Interviewer: The target is the BnaC08g15010D protein from rosids, possibly a single domain of it: MTRVALLLFSSIFSVSDDLRRGSMERSKSFFKALHELKNLRPQLYSAADYCEKSYLHSEQKQMVLDNLKEYTVKALVNVVDHLGTVASKLTNLFDQQSSDVSTMELRASCVSQVNKTGIH

The starting design is a minibinder of 70 residues: SLRERLERIAERILRIPSDDIRAFARLIARLLDIIIEFIDSDDDDDEDERLEGLFDRLEDAIDEFRREES

Co-folded model of the target and the binder:
């Protein structure tokens, strides 16, 4: 169990019942994201092998590889936002302040918009 | 700021050339390993310093890839 996961579990036991469900959902999301990252590696090599062995036009190969790039960026953003959300949540609990945890969805949407409109 | 740096790293990842499919796959797998190692580390350092270290390692891997490709 990673240190971040330990902090999440400790925070769950320290928070009021009103915040407990939100903290459990973030812990499940973090473990799910970690599991998906670990599973991506064989899928990535399989996709690259498929592109090299298959009769694909350059555009089809590029689209597959671009989708893998986007997935990698989303995974990175999710990890960074998850850790930032956990740290902010712990600070707010010590200051008796609940924070809004919807920021992760907004940030993922911003990264998606950048990908669609070009890179700044 | 850390957010601006994250956005620049995301932009660099999106711009990685895909001409050598196997070299590309190796780079992406290395970037994911760096992220996974960051998650698995149990470091007591300041989280901002930890994130700066993560970003440094990701940029170094991308820089090495671009040098090897040229």

Where do the two meet?

Designer: On a helical face of the target. Every structure and binding outcome here comes from computation, without any measurement. The binder has three helices. Its first lies against target Val73, Val77 and Val80, its second runs along target Leu34, Leu37, Leu44 and Tyr45, and its third also reaches target Val80. Charged target residues, including Arg41, Glu52, Lys69 and Asp81, border this hydrophobic surface. Each trial makes a change to the best design so far, called the reference, and is compared with it.

Interviewer: What does p.Ile13Asn do in the binder's first helix?

Designer: Predicted affinity decreases. Isoleucine rests against target Val73, whereas the asparagine variant cannot be placed reliably on the target. A polar amide is probably a poor partner for that hydrophobic side chain. The starting design remains the reference.

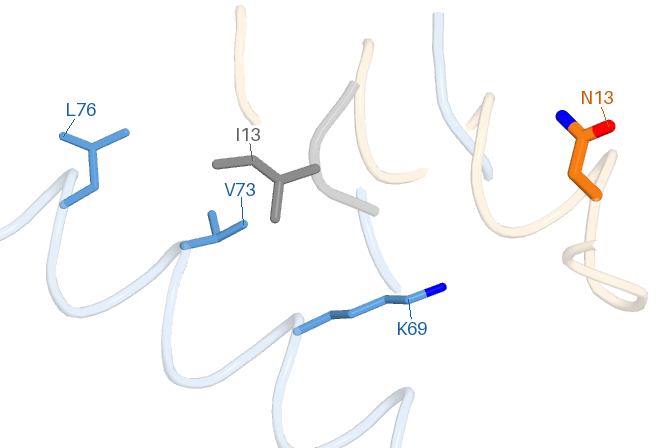
The p.Ile13Asn variant laid onto the reference pose, with the old side chain in gray, the new one in orange, and target Lys69, Val73 and Leu76 in blue. These views use one predicted model apiece and draw its polar contacts as dashes; some don't hold up in repeat predictions, and the text doesn't count them.

Interviewer: How does p.Leu51Lys fare in the third helix?

Designer: It ranks worse. The leucine has no consistent target contact, and the variant's binding position is uncertain, so no specific lost interaction explains this. A charge may be unwelcome so near target Val80 and Leu83. Leucine stays.

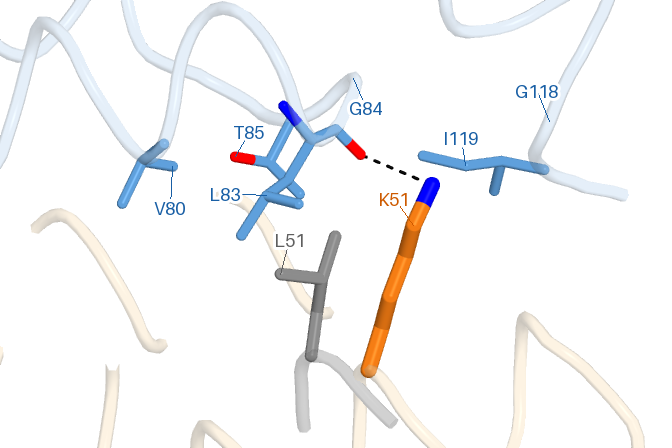
The p.Leu51Lys change beside target Val80, Leu83, Gly84 and Thr85.

Interviewer: What about p.Leu14Ile, in the first helix?

Designer: Predicted affinity is about the same. Leucine touches target Lys69 and Val73, while isoleucine keeps only Val73. That suggests the packing against Lys69 is dispensable at this position. With nothing gained, the change is not carried forward.

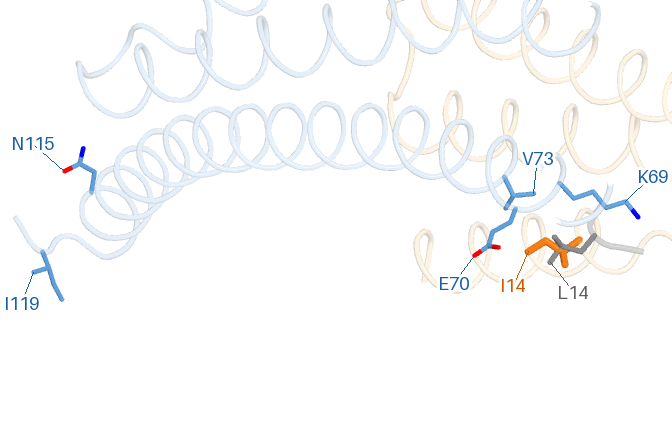
The p.Leu14Ile change with target Lys69, Glu70 and Val73.

Interviewer: And p.Glu11Tyr, on the same helix?

Designer: It is predicted to be damaging. Glutamate makes no steady contact with the target, and the tyrosine variant has no dependable pose, so contacts leave the result unexplained. Trading an acid for a large aromatic ring might disturb the binder's own surface. Glutamate is retained.

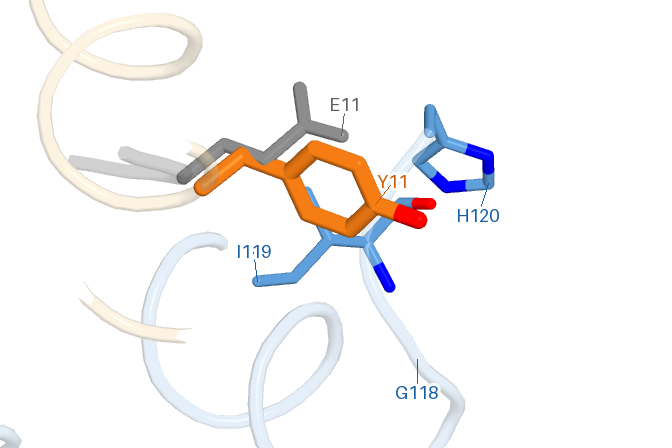
The p.Glu11Tyr variant overlaid on the reference pose, near target Gly118, Ile119 and His120.

Interviewer: What happens next door with p.Ala10Leu?

Designer: Predicted affinity is lower. Alanine just grazes target Val73, and with leucine the arrangement of the complex becomes uncertain. Both are hydrophobic, so a reasonable inference is that the larger side chain lacks room. The reference keeps alanine.

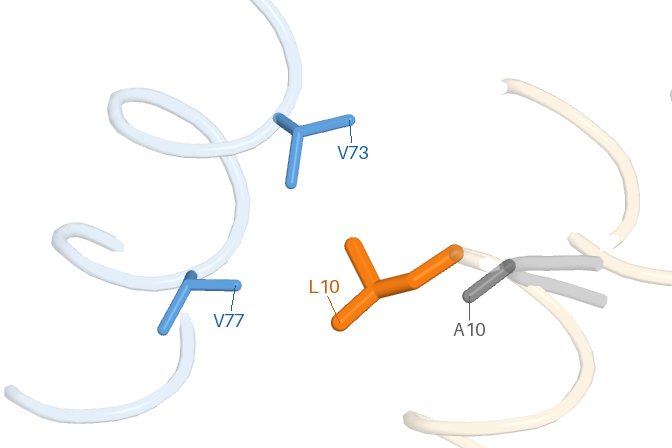
The p.Ala10Leu change next to target Val73 and Val77.

Interviewer: How does p.Pro17Ala do, in the loop after the first helix?

Designer: The variant ranks worse and is dropped. Proline only brushes target Lys69, and the alanine version has no trustworthy placement. Proline restricts the backbone, so it may hold the loop in shape for its binder neighbours: Ile16 hydrogen bonds through its backbone to target Lys69, and Ser18 makes hydrogen bonds to target Gln62 and Lys69.

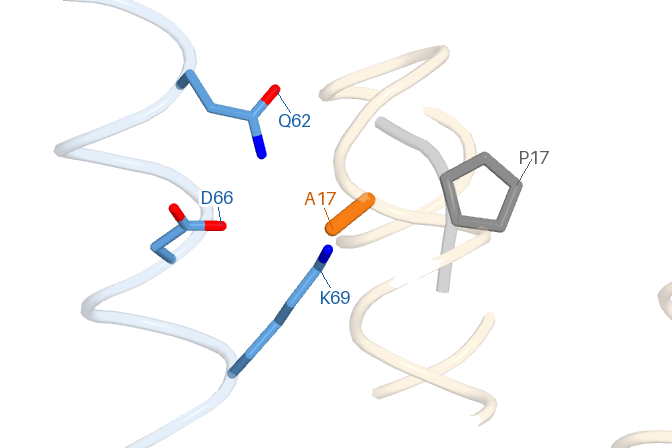
The p.Pro17Ala variant superimposed on the reference pose, with target Gln62, Asp66 and Lys69.

Interviewer: What comes of p.Arg3Leu, near the start of the binder?

Designer: It is predicted to be tolerated, with no gain. Binder Arg3 forms a salt bridge with target Asp81, which leucine cannot make. That hints that the bridge is not essential, but the variant's pose is too uncertain to show whether anything compensates. Arginine stays.

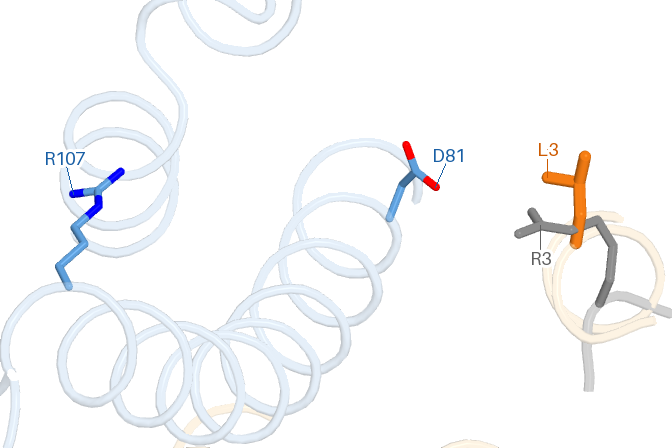
The p.Arg3Leu change with target Asp81 and Arg107.

Interviewer: And p.Asp43His, in the loop before the third helix?

Designer: The ranking is essentially unchanged. Aspartate has only a glancing contact with target Arg3, and histidine finds no regular partner. Neither side chain appears to contribute much, and the reference stands.

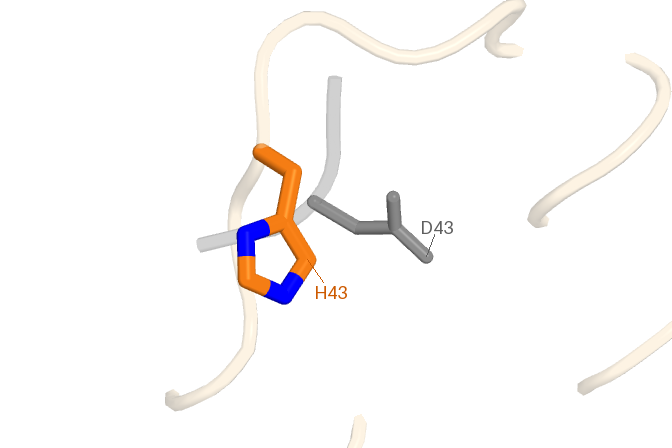
The p.Asp43His change with the old binder laid onto the new pose and no target residue close enough to draw.

Interviewer: What does p.Ile35Tyr do in the second helix?

Designer: It lowers predicted affinity. Isoleucine lightly touches target Leu37, Leu76 and Val79, while the tyrosine variant cannot be positioned with confidence. Light contact need not mean spare room: the ring may be too bulky, or its hydroxyl ill suited to these hydrophobic neighbours. The change is discarded.

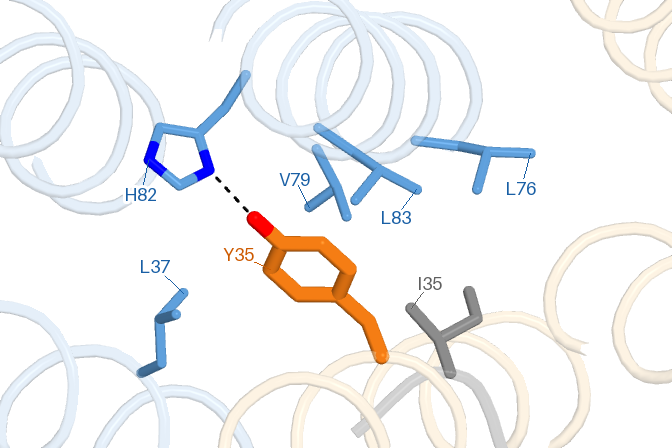
The p.Ile35Tyr change among target Leu37, Leu76, Val79, His82 and Leu83.

Interviewer: How about p.Arg22Phe, near the beginning of that helix?

Designer: This trial ranks worse. Arginine lies against target Glu52 and forms a salt bridge with it. Phenylalanine gives no reliable pose, and has no charge to offer that acid. Losing the pairing is a plausible cause, and arginine is kept.

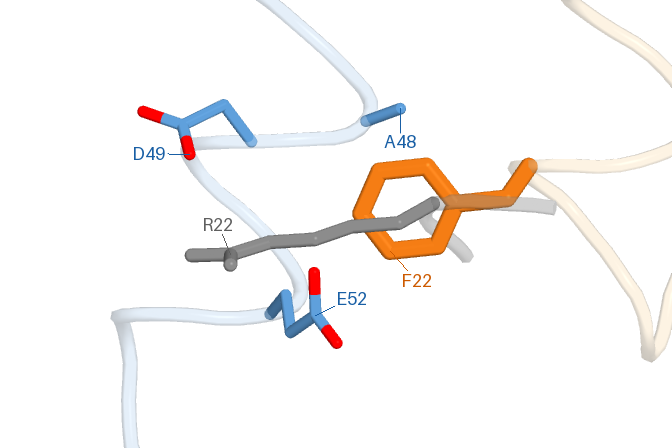
The p.Arg22Phe change beside target Ala48, Asp49 and Glu52.

Interviewer: What is the outcome of p.Ile36Met, farther along the second helix?

Designer: Predicted affinity holds about level. Isoleucine barely reaches target Lys38, and the placement of the methionine variant is unclear. A flexible hydrophobic side chain may be an adequate substitute, though the contacts cannot confirm that. It is not adopted.

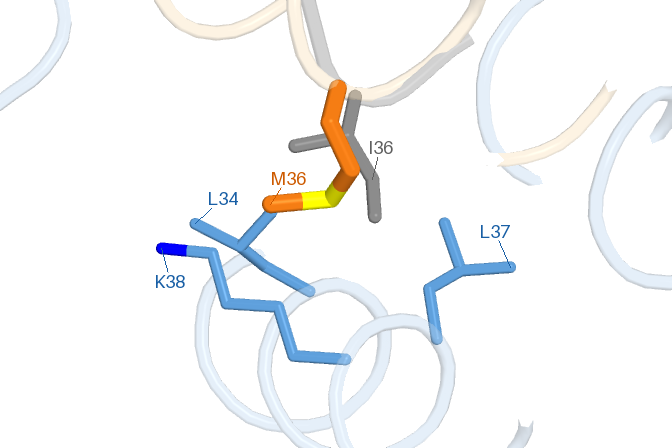
The p.Ile36Met variant laid onto the reference pose, with target Leu34, Leu37 and Lys38.

Interviewer: What about p.Arg26Leu, also in the second helix?

Designer: It is predicted to be damaging. Arginine only skims target Tyr45, and leucine leaves the pose unresolved. So faint a contact hardly explains the result; perhaps the charge helps within the acid-rich binder. Arginine remains.

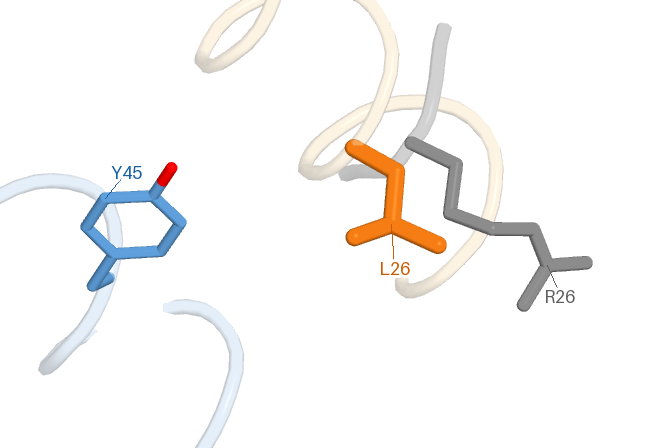
The p.Arg26Leu change next to target Tyr45.

Interviewer: Back in the third helix, how does p.Leu51Phe fare?

Designer: It ranks about the same. Where leucine has no steady partner, phenylalanine meets target Leu83, Gly84 and Ala87, and binder Asp45 gains a backbone hydrogen bond to target Arg3. Given the lysine result, the position seems to prefer hydrophobic residues, but added contacts do not guarantee higher predicted affinity. The reference keeps leucine.

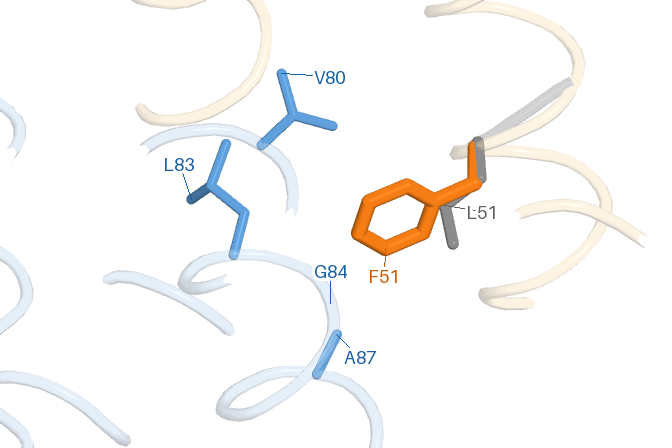
The p.Leu51Phe change, with the old binder laid onto the new pose beside target Val80, Leu83, Gly84 and Ala87.

Interviewer: And p.Glu11Asp in the first helix?

Designer: That is predicted to be tolerated, though it is not carried forward. Neither acid contacts the target consistently. Set against tyrosine, this suggests that keeping the charge, or avoiding bulk, matters here.

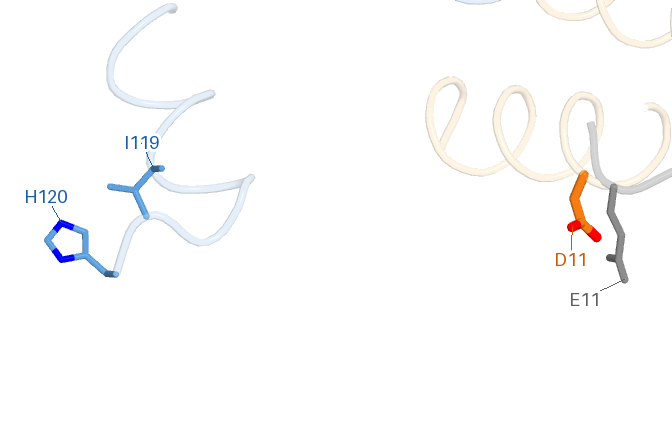
The p.Glu11Asp change near target Ile119 and His120.

Interviewer: How does p.Arg22Gln, in the second helix, compare with the reference?

Designer: Predicted affinity decreases, leaving the reference as it is. The variant's contacts cannot be read with confidence. Glutamine can form hydrogen bonds, but it is shorter than arginine and neutral, so it cannot reproduce the salt bridge to target Glu52. Together with the phenylalanine result, this suggests that the acid favors a long, positive partner, and that polarity alone is insufficient.

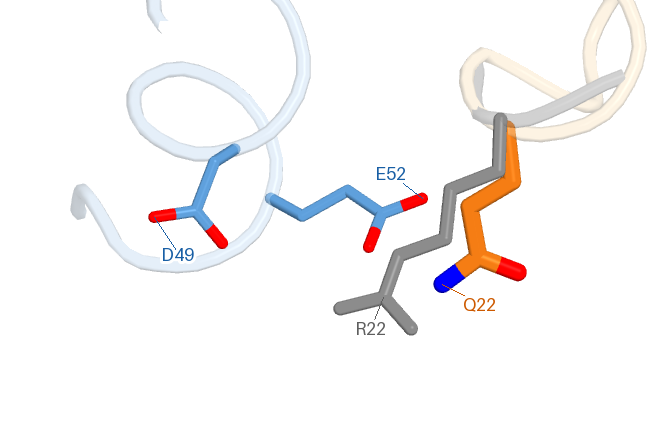
The p.Arg22Gln variant overlaid on the reference pose, with target Asp49 and Glu52.

Interviewer: What does p.Ile28Tyr do in the middle of the second helix?

Designer: Predicted affinity is lower. Isoleucine sits against target Leu44 and Thr72, and the tyrosine variant has no convincing placement. A large ring with a polar tip probably fits poorly between the helices. The change is set aside.

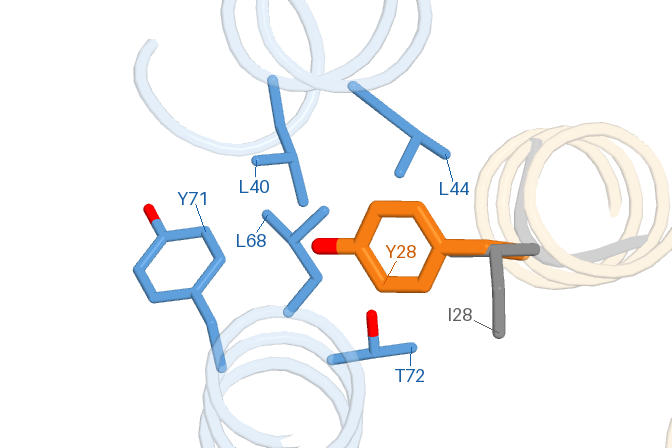
The p.Ile28Tyr variant laid onto the reference pose, among target Leu40, Leu44, Leu68, Tyr71 and Thr72.

Interviewer: And p.Ile28Leu at the same position?

Designer: Predicted affinity increases greatly, and this becomes the reference. Leucine keeps target Thr72 and exchanges Leu44 for target Leu37, Leu40 and Arg41. Elsewhere, binder Ile21, Arg22 and Leu32 gain packing against target Leu44, Tyr45 and Lys38, respectively. Binder Asp33 loses its salt bridge to target Arg41, and binder Ile39 leaves target Leu34. Leucine matches isoleucine in size but branches farther from the backbone and generally suits helices better, which may let this helix settle more closely.

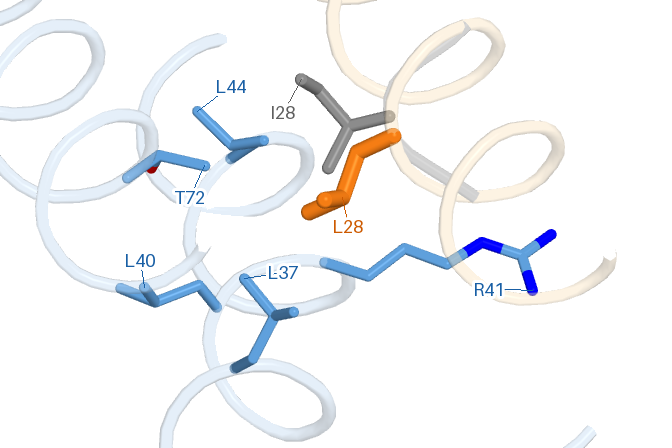
The p.Ile28Leu change, with the old binder laid onto the new pose beside target Leu37, Leu40, Arg41, Leu44 and Thr72.

Interviewer: How does p.Phe24Met do, a helical turn earlier?

Designer: It ranks worse than the new reference. Phenylalanine contacts target Leu44, Lys69 and Thr72; methionine contacts target Leu65 and Lys69, and the binder shifts. Binder Leu14 gains target Lys69, and binder Ile21 trades target Leu44 for Cys51 and Val64. Binder Leu6 and Arg22 lose their packing against target Asp81 and Tyr45, respectively. The rigid ring seems to keep the binder seated, and it stays.

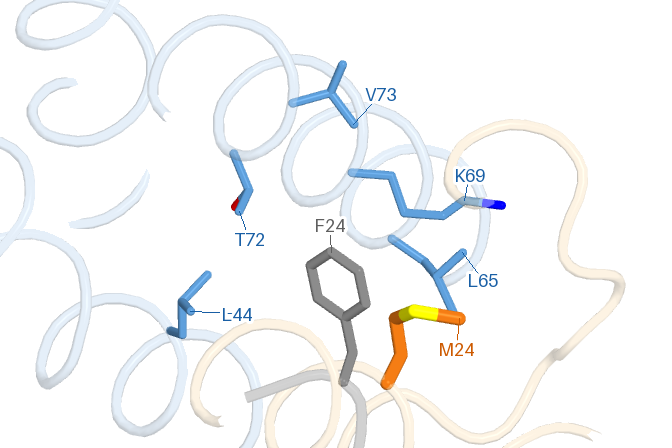
The p.Phe24Met change among target Leu44, Leu65, Lys69, Thr72 and Val73.

Interviewer: What about p.Ile13Leu in the first helix?

Designer: It is predicted to be advantageous and is carried forward. Leucine keeps the contact with target Val73 but lacks the backbone hydrogen bond to target Lys69 that isoleucine makes in the reference. Binder Ser18 gains packing against target Leu65 and Asp66, and binder Ile21 against target Lys69, while binder Leu28 loses target Leu40. Unlike asparagine, leucine preserves the hydrophobic contact, and its shape may help seat the nearby loop.

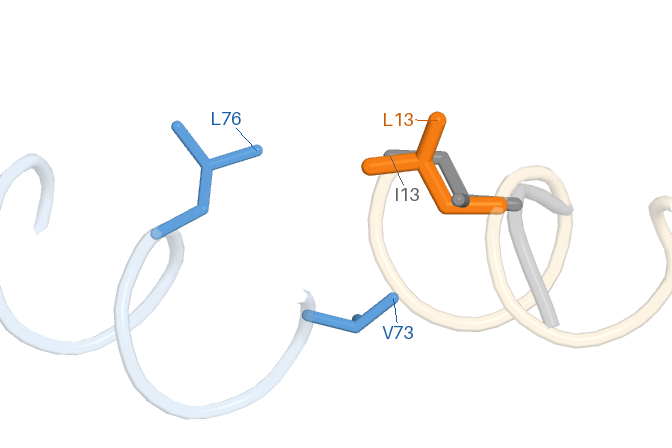
The p.Ile13Leu change beside target Val73 and Leu76.

Interviewer: Which design ranks best overall?

Designer: The one combining p.Ile28Leu and p.Ile13Leu, which ranks far better than the start and has a confidently predicted interface: SLRERLERIAERLLRIPSDDIRAFARLLARLLDIIIEFIDSDDDDDEDERLEGLFDRLEDAIDEFRREES

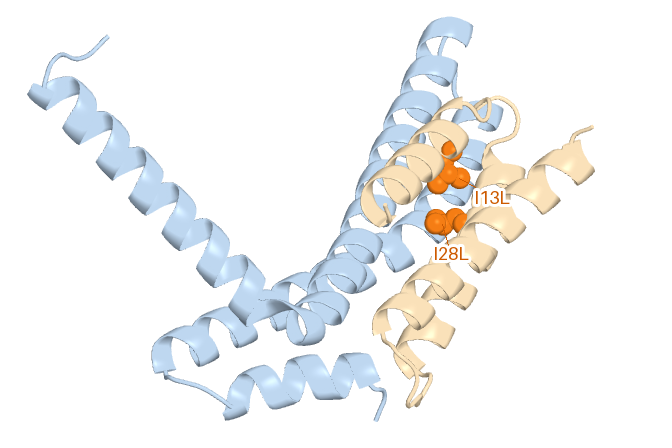
The final complex, with the target in pale blue, the binder in pale orange, and the side chains from p.Ile13Leu and p.Ile28Leu as orange spheres.

Interviewer: What does this target want from a binder?

Designer: The predictions favor closely fitted hydrophobic side chains. On the binder's second helix, that means leucine at 28 against target Leu37, Arg41 and Thr72, and phenylalanine at 24 against target Leu44, Lys69, Thr72 and Val73. On the first, it means leucine at 13 and leucine or isoleucine at 14, facing target Val73. Binder Leu6, Ile21, Ala25, Leu32, Phe38 and Phe55 extend the modelled interface, though no trial tests them.

At the edge, the predictions favor binder Arg22, which pairs with target Asp49 and Glu52 in the final design, and binder Pro17 in the loop that hydrogen bonds to target Asp66 and Lys69. On the binder, they disfavor tyrosine at 11, 28 or 35, leucine in place of the small Ala10, asparagine at 13, lysine at 51, and the neutral replacements tried at 22 and 26. Above all, they favor refining the shape of an existing hydrophobic contact over adding bulk.